Mutational analysis of a nanobody designed against a Bradyrhizobium plasmid stabilization protein

The target is a plasmid stabilization protein from Bradyrhizobium. The site is a largely helical surface bordered by a strand near the N terminus.

Target sequence: MREVRLSKLAQGDLLAIWRRLAEDNGPAAADQWIDRIERRCQQLVSFPQSGPARPDIAFDARMLVIRRWLVLYRIEGSGVRIMRVIDAAQDLGEIDFSSE

Starting nanobody: QVQLVESGGGVVQPGRSLRLSCAASGFTLRFYIMGWYRQAPGKQRELVAYIHSLSGITRYADSVKGRFTISRDNSKNTMYLQMNSLKPEDTAVYYCARREGLSSDELYWGQGTQVTVSS

Structure prediction before any mutation:
Amino acid sequence: MREVRLSKLAQGDLLAIWRRLAEDNGPAAADQWIDRIERRCQQLVSFPQSGPARPDIAFDARMLVIRRWLVLYRIEGSGVRIMRVIDAAQDLGEIDFSSE
Amino acid sequence: QVQLVESGGGVVQPGRSLRLSCAASGFTLRFYIMGWYRQAPGKQRELVAYIHSLSGITRYADSVKGRFTISRDNSKNTMYLQMNSLKPEDTAVYYCARREGLSSDELYWGQGTQVTVSS
């Protein structure tokens, strides 16, 4: 069975996003956006190549765009691993794209 | 077929603890926002806690924060509610629920389990 895994960095990214959204727009809005991001990531189980390749970041990197957030991931054997979830304005060349 | 089965309810004295379980079948629990709700006699059903799908971010009602802990065991497809320092006002039927979609308020409910806190 294919599955979606989150790196420790991606887990921290999502928590930081939730906190910022909750501060700015309230916890209900934060929940909605985190749920949207998570549901789009879950679709990678069925469509792992739906995000275009980003070899400028790393040779096996792919990117899924969700509104203002970028989901950087790679395809791993039986599924996908979400490496980072970042603000679209951030310089992607400086992003840590480690396997963990 | 989708099914949610709560267990672990009972009658306990104030200050004691209970652990509720919600066994899910027919779907993979960790792909949904899952929650615990409760309904006290004569009151409306209210949110107790929930846990996000992939991230596992948790939220709690103010009345239970610090006393209750929501968790899950994805290998058993089961969600839990650890309830510590129980008070008489925690007396209610407790329901687990699955959120059905992004744009819907609709929840899929279990059958409920009774928790009674009395001396």
């Amino acid at each position: 069975m294919r599955e979606v895994r989150l790196s420790k960095l991606a887990q921290g990214d999502l928590l930081a996003i939730w906190r910022r959204l909750a501060e700015d727009n309230g916890p209900a809005a934060a929940d909605q956006w985190i749920d949207r991001i998570e549901r789009r990531c879950q679709q990678l189980v069925s469509f792992p190549q739906s995000g275009p390749a980003r070899p400028d970041i790393a040779f096996d990197a792919r990117m899924l765009v969700i509104r203002r957030w970028l989901v950087l991931y790679r395809i791993e054997g039986s599924g996908v691993r979400i490496m980072r979830v970042i603000d679209a304005a951030q310089d992607l060349g400086e992003i840590d794209f480690s396997s963990e | 077929q989708v099914q949610l089965v709560e267990s672990g309810g009972g009658v306990v004295q104030p200050g004691r603890s209970l652990r509720l379980s919600c066994a899910a079948s027919g779907f993979t629990l960790r792909f949904y926002i899952m929650g615990w709700y409760r309904q006290a006699p004569g009151k409306q059903r209210e949110l107790v806690a929930y846990i996000h799908s992939l991230s596992g971010i948790t939220r709690y009602a103010d009345s239970v924060k610090g006393r209750f802990t929501i968790s899950r065991d994805n290998s058993k497809n089961t969600m839990y509610l650890q309830m510590n320092s129980l008070k008489p006002e925690d007396t209610a039927v407790y329901y687990c629920a699955r959120r059905e979609g992004l744009s819907s308020d609709e929840l899929y409910w279990g059958q409920g389990t009774q928790v009674t806190v009395s001396s």

All structures and binding effects described here are computed, and none has been measured. Numbering is sequential along each chain and follows no antibody scheme. Residues belong to the nanobody unless marked as the target's.

In the starting model, CDR2 lies against target L14, L15, W18, P27, D31, I34, E38 and Q42. CDR1 reaches target V4, D35 and Q42, and CDR3 rests on target R36 and R39. Each variant is made from, and compared with, the template, meaning the best design so far.

1. G101T and S104G alter CDR3, where G101 grazes target R39 and S104 has no lasting contact. The pair is predicted to weaken affinity greatly, and no reliable bound pose emerges. Such sparse original contacts do not explain the loss, although moving a glycine may change the loop's shape.

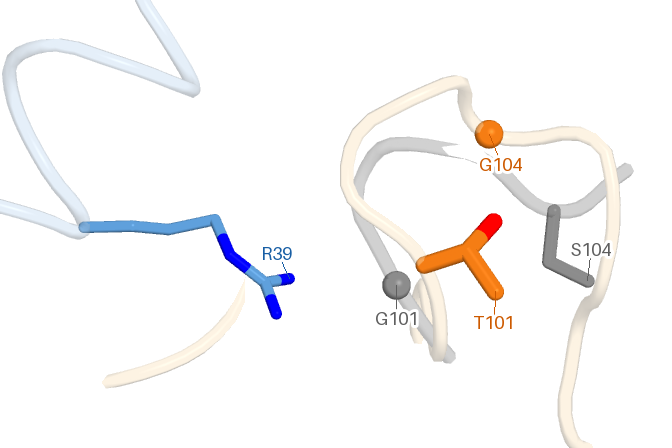
G101T and S104G near target R39, with old side chains in gray, new ones in orange and target residues in blue. The close-ups each come from a single predicted structure, whose polar contacts are dashed; some don't hold up in repeat predictions, and the text doesn't count them.

2. R30M and L54N replace an arginine that hydrogen-bonds to the backbone of target V4 and a leucine that lies against target E38 and Q42, its backbone bonding to the glutamate. On this prediction, binding would be much weaker. The complex cannot be modelled with confidence. A polar amide may substitute poorly for leucine, but either mutation could be responsible.

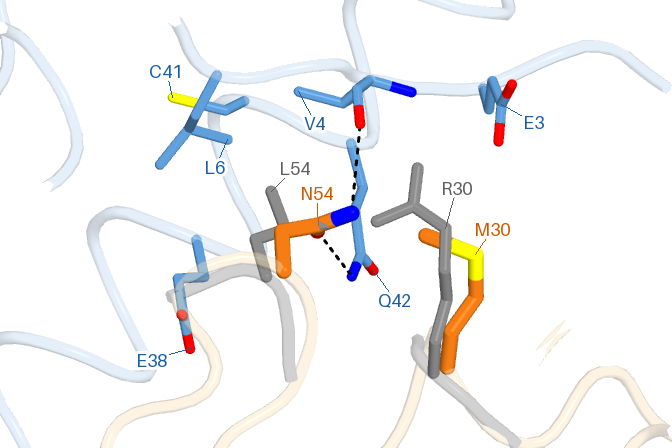
L54N and R30M with target V4, L6, E38 and Q42.

3. L54K alone puts a charged side chain in place of the leucine beside target E38 and Q42. Predicted affinity falls sharply, and the nanobody has no dependable placement. Although lysine could in principle pair with the glutamate, the position appears to need nonpolar packing more than complementary charge.

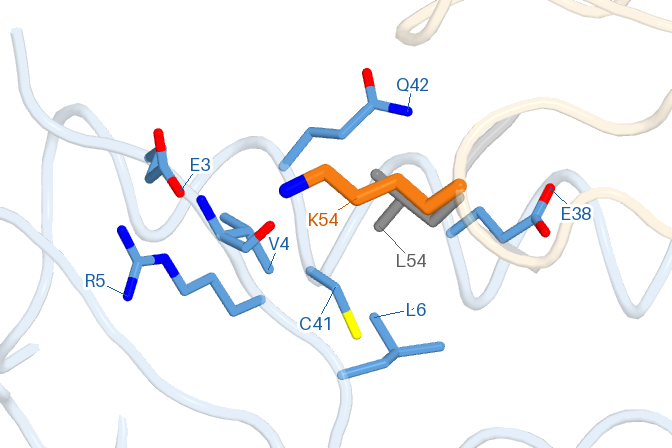
L54K laid onto the template's pose, with target V4, L6, E38 and Q42.

4. S55I changes a serine that touches target L14 and hydrogen-bonds to target E38 through both backbone and side chain. Modelling suggests that the nanobody loses affinity, and its pose becomes uncertain. Isoleucine has no hydroxyl to offer the carboxylate, and its branched bulk may also crowd the loop.

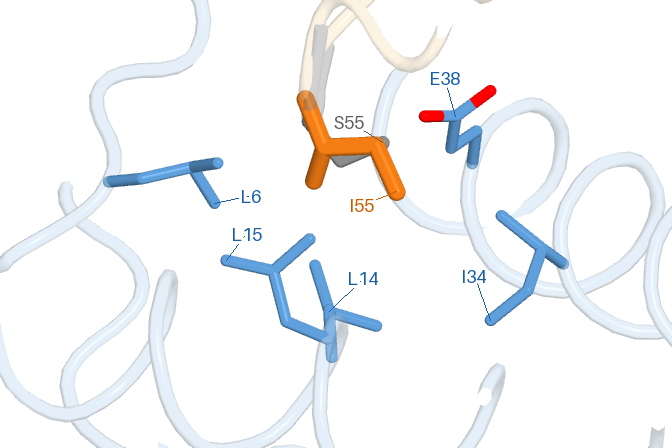
S55I with target L14, L15, I34 and E38.

5. H52R and L54G replace a histidine that hydrogen-bonds to target D31 and E38 and contacts target I34, along with the leucine beside target Q42. The expected result is far weaker binding, with no well-defined complex. Glycine removes the leucine's packing and arginine may be too long for its space, but these effects cannot be separated.

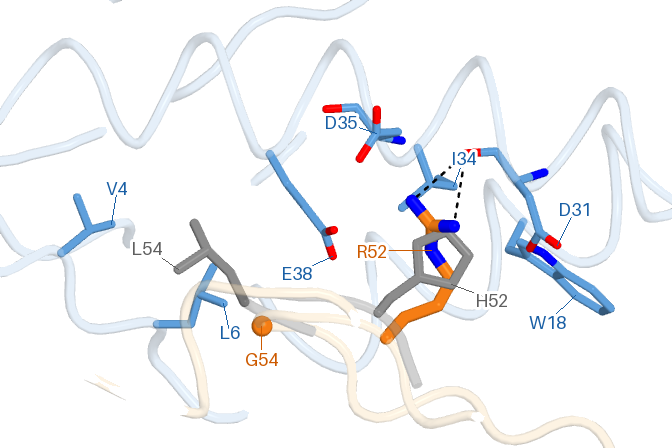
H52R and L54G with target V4, D31, I34 and E38.

6. L54K returns with R59F. L54 contacts target E38 and Q42, while R59 rests on target W18 and P27 and forms a salt bridge with target D31. The prediction is again for much weaker binding, without a credible pose. L54K suffices for such a loss in variant 3, so the cost of removing the salt bridge is unknown.

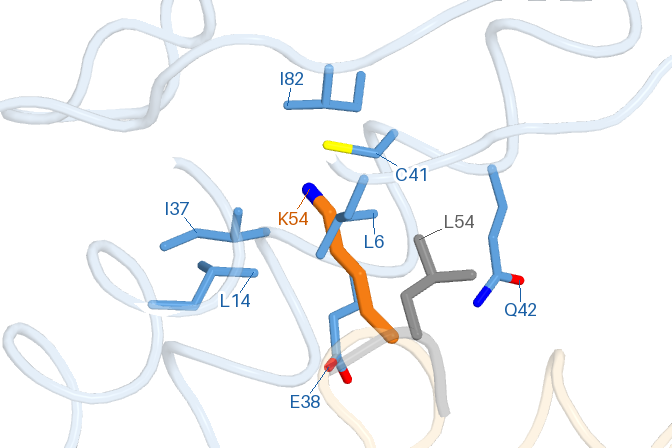
L54K laid onto the template's pose, with target L6, E38, C41 and Q42.

7. G101S and L107F modify CDR3, where G101 only brushes target R39 and L107 makes no steady contact. Predicted affinity rises greatly, and this variant becomes the template. S101 now packs against target R39, L102 leaves target R36 and gains target D31 and Q32, and H52 adds contact with target D35. F107 makes no steady contact either. The loop seems to settle differently along the helix, perhaps because serine restricts its backbone, though an indirect contribution from F107 is possible.

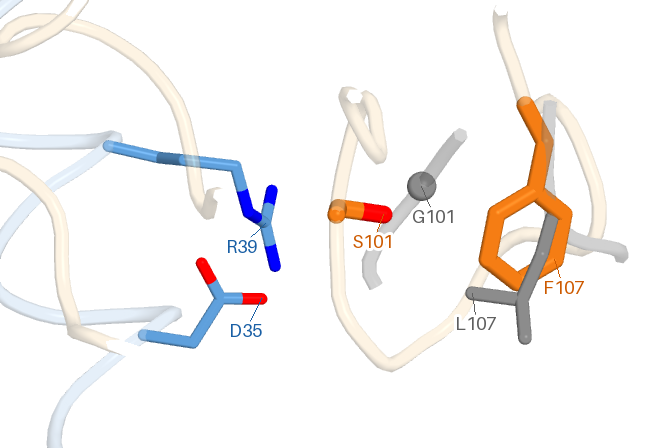
G101S and L107F with target D35 and R39.

8. H52F and S103D replace the histidine bonded to target D31 and E38 and a serine that skims target Q32, D35 and R39. Modelling suggests that affinity is roughly retained, and the template stays. F52 packs against target D31, I34, D35 and E38 without hydrogen bonds, while Y50 and I57 lose some packing. D103 forms a salt bridge with target R39 but approaches the like charge of target D35. Gains and losses may cancel.

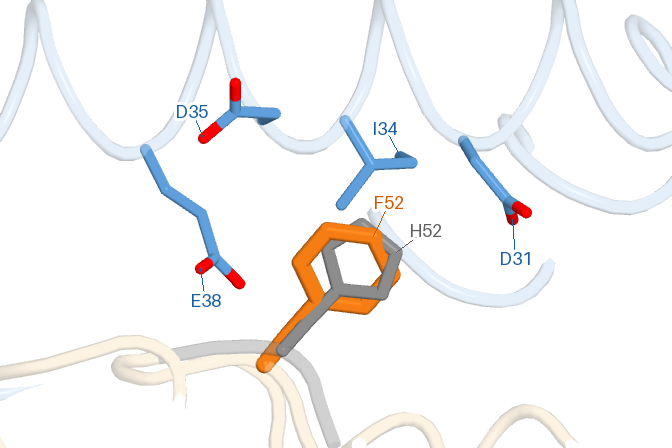
H52F with target D31, I34, D35 and E38.

9. H52L alone changes the same histidine, which bonds to target D31 and E38 and also lies against target I34 and D35. The mutation improves predicted affinity and is carried forward. L52 contacts only target I34, and S55 loses its contact with target L14. The gain comes despite fewer contacts, possibly because leucine suits the nonpolar isoleucine and the histidine's hydrogen bonds scarcely repay the cost of shedding water.

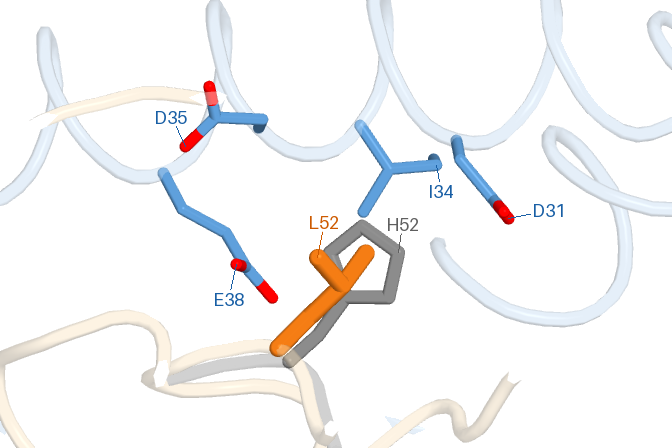
H52L with target D31, I34, D35 and E38.

10. L52Y and L54M replace two leucines, the first touching target I34 and the second now touching target V4, E38 and Q42. On this prediction, binding would be far weaker. No trustworthy pose is found. Tyrosine may be too large, or flexible methionine may fit less well than leucine despite being similarly nonpolar.

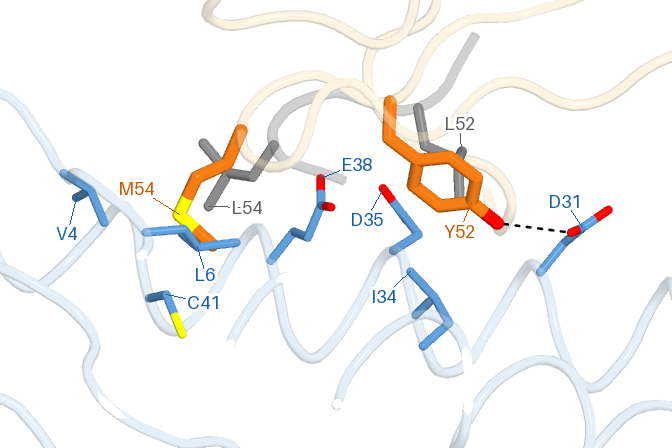
L54M and L52Y with target V4, L6, I34 and E38.

11. R30S and S103R remove one arginine and introduce another. In the template, R30 forms a salt bridge with target E3 and bonds to the backbone of target V4, while S103 grazes target R39. Computed affinity holds about steady, and the template is kept. S30 and R103 make only glancing contact with target Q42 and Q32, respectively, and E100 gains a backbone hydrogen bond to target R39. The R30 contacts appear dispensable, unless the other changes compensate.

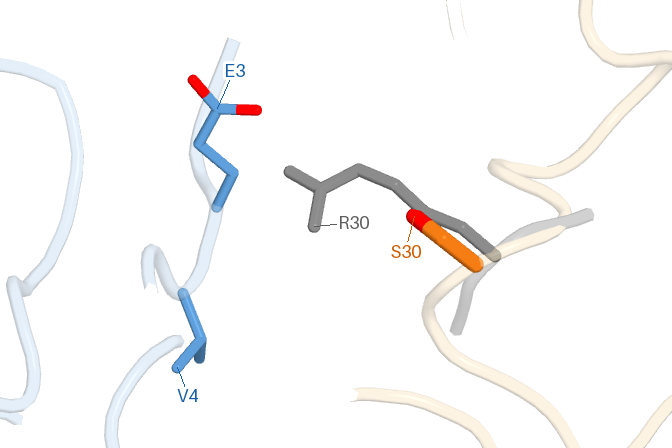
R30S with target E3 and V4.

12. F31L and S53G alter two partners of target Q42. F31 packs against it and makes a backbone hydrogen bond, while S53 bonds to both it and target E38. Modelling suggests a large loss of affinity. L31 keeps only the backbone bond, G53 hardly reaches target E38, and L54 loses contact with target Q42, although E100 gains a backbone bond to target R39. Loss of the serine's hydrogen bonds is a plausible cause, as is loss of the aromatic packing.

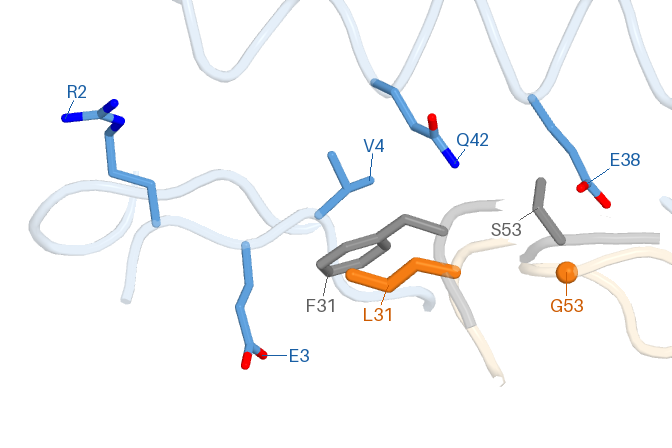
F31L and S53G with target R2, V4, E38 and Q42.

13. L54V shortens the leucine that lies against target V4, E38 and Q42. This mutation greatly weakens predicted affinity. V54 keeps the backbone bond and the packing at target E38 and Q42, but touches target L6 in place of target V4. E100 again bonds to target R39. These modest shifts do not explain so large a loss, which may reflect valine's shorter reach or its branching next to the backbone.

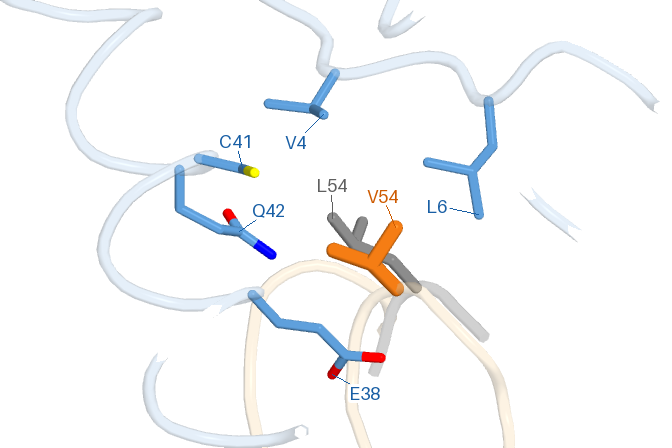
L54V with target V4, L6, E38, C41 and Q42.

14. R30Q and Y50Q replace the arginine engaging target E3 and V4 and a tyrosine that both packs against and hydrogen-bonds to target D31. Binding is predicted to be stronger, and both mutations enter the template. Q30 has no persistent contact, while Q50 keeps the hydrogen bond to target D31 without the packing. Glutamine may serve the aspartate with less bulk, but the contacts do not account for the gain, and neither mutation is tested alone.

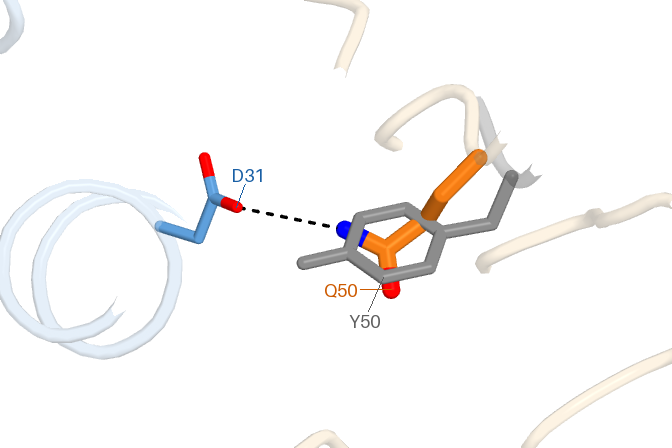
Y50Q with target D31.

15. L52R and L54G change the leucine on target I34 and the leucine that now spans target V4, L6, E38 and Q42. Expected affinity falls steeply, and the bound arrangement is unresolved. As in variant 5, removing the side chain at position 54 probably costs packing, and a charge beside target I34 may add to the penalty.

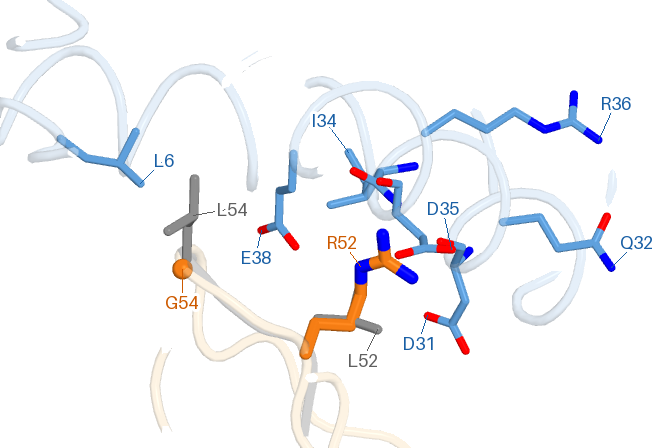
L54G and L52R laid onto the template's pose, with target L6, D31, I34 and E38.

16. S53F and L102P replace the serine bonded to target E38 and Q42 and a leucine that lies along target D31, Q32 and D35, with a backbone bond to the last. Modelling suggests that the nanobody loses much of its affinity, and it yields no convincing pose. Phenylalanine lacks the serine's hydroxyl and proline constrains the backbone and has no amide hydrogen, so either could disrupt hydrogen bonding.

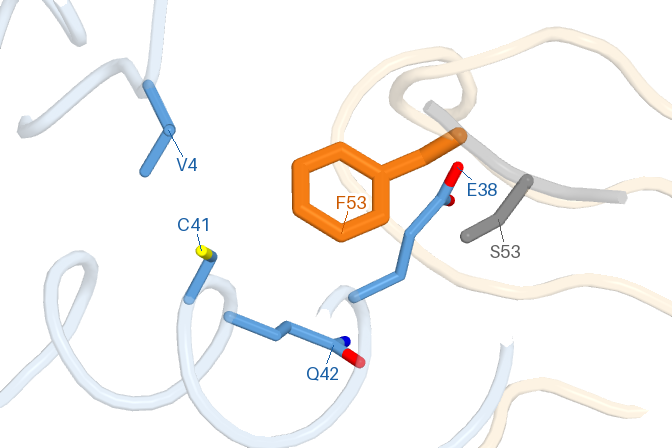
S53F with target V4, E38, C41 and Q42.

17. S53R alone changes the serine that hydrogen-bonds to target E38 and Q42. It weakens predicted affinity. R53 forms a salt bridge with target D35 and lies against target E38 and R39, close to the latter's positive charge, while L54 loses contact with target Q42. The new ion pair apparently cannot offset the repulsion and the lost hydrogen bonds.

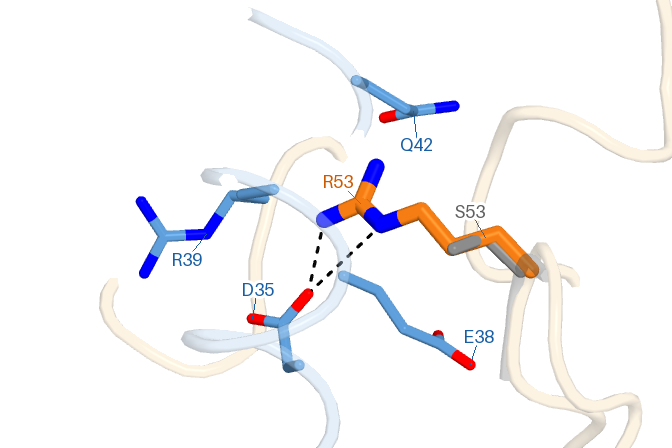
S53R with target D35, E38, R39 and Q42.

18. L52N and L54H put polar side chains in place of the leucine touching target I34 and the one touching target V4, L6, E38 and Q42. On this prediction, binding would be much weaker. The nanobody cannot be placed reliably. Both mutations probably sacrifice nonpolar packing, though their shares of the loss are unknown.

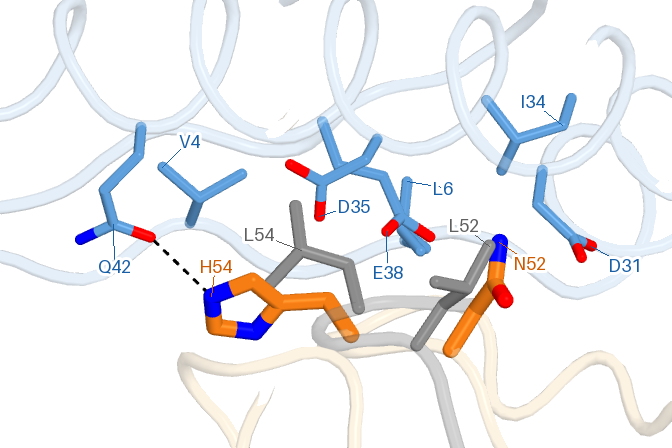
L54H and L52N with target V4, L6, I34, E38 and Q42.

The best design is variant 14, which carries R30Q, Y50Q, H52L, G101S and L107F. It is predicted to bind far more strongly than the starting nanobody, and its interface is modelled with confidence.

Final sequence: QVQLVESGGGVVQPGRSLRLSCAASGFTLQFYIMGWYRQAPGKQRELVAQILSLSGITRYADSVKGRFTISRDNSKNTMYLQMNSLKPEDTAVYYCARRESLSSDEFYWGQGTQVTVSS

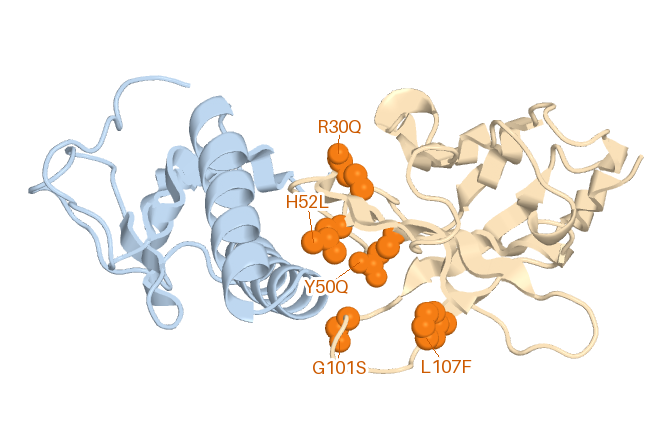
The whole final complex, with the target in pale blue, the nanobody in pale orange and side chains that differ from the start as orange spheres.

The predictions favor an interface centred on CDR2, with small hydrogen-bonding side chains set among aliphatic ones. S53 and S55 both bond to target E38, and S53 also bonds to target Q42. L54 covers target V4, L6, E38 and Q42, and every variant that replaces it fares far worse, even with valine as the only mutation. At position 52, leucine against target I34 is preferred to histidine. I57 covers target L15, W18 and I34, while Q50 and R59 offer target D31 a hydrogen bond and a salt bridge, although the separate value of these contacts is untested.

On either side, the favored design places F31 at target Q42, I33 on target D35, S101 on target R39 and L102 along target D31, Q32 and D35. The support for S101 comes jointly with F107, and that for Q50 jointly with Q30. Positions 30 and 103 appear comparatively tolerant. The predictions argue against replacing L54, putting bulky residues at positions 53 or 55, or adding positive charge at positions 53 or 54 simply because the facing helix is acidic.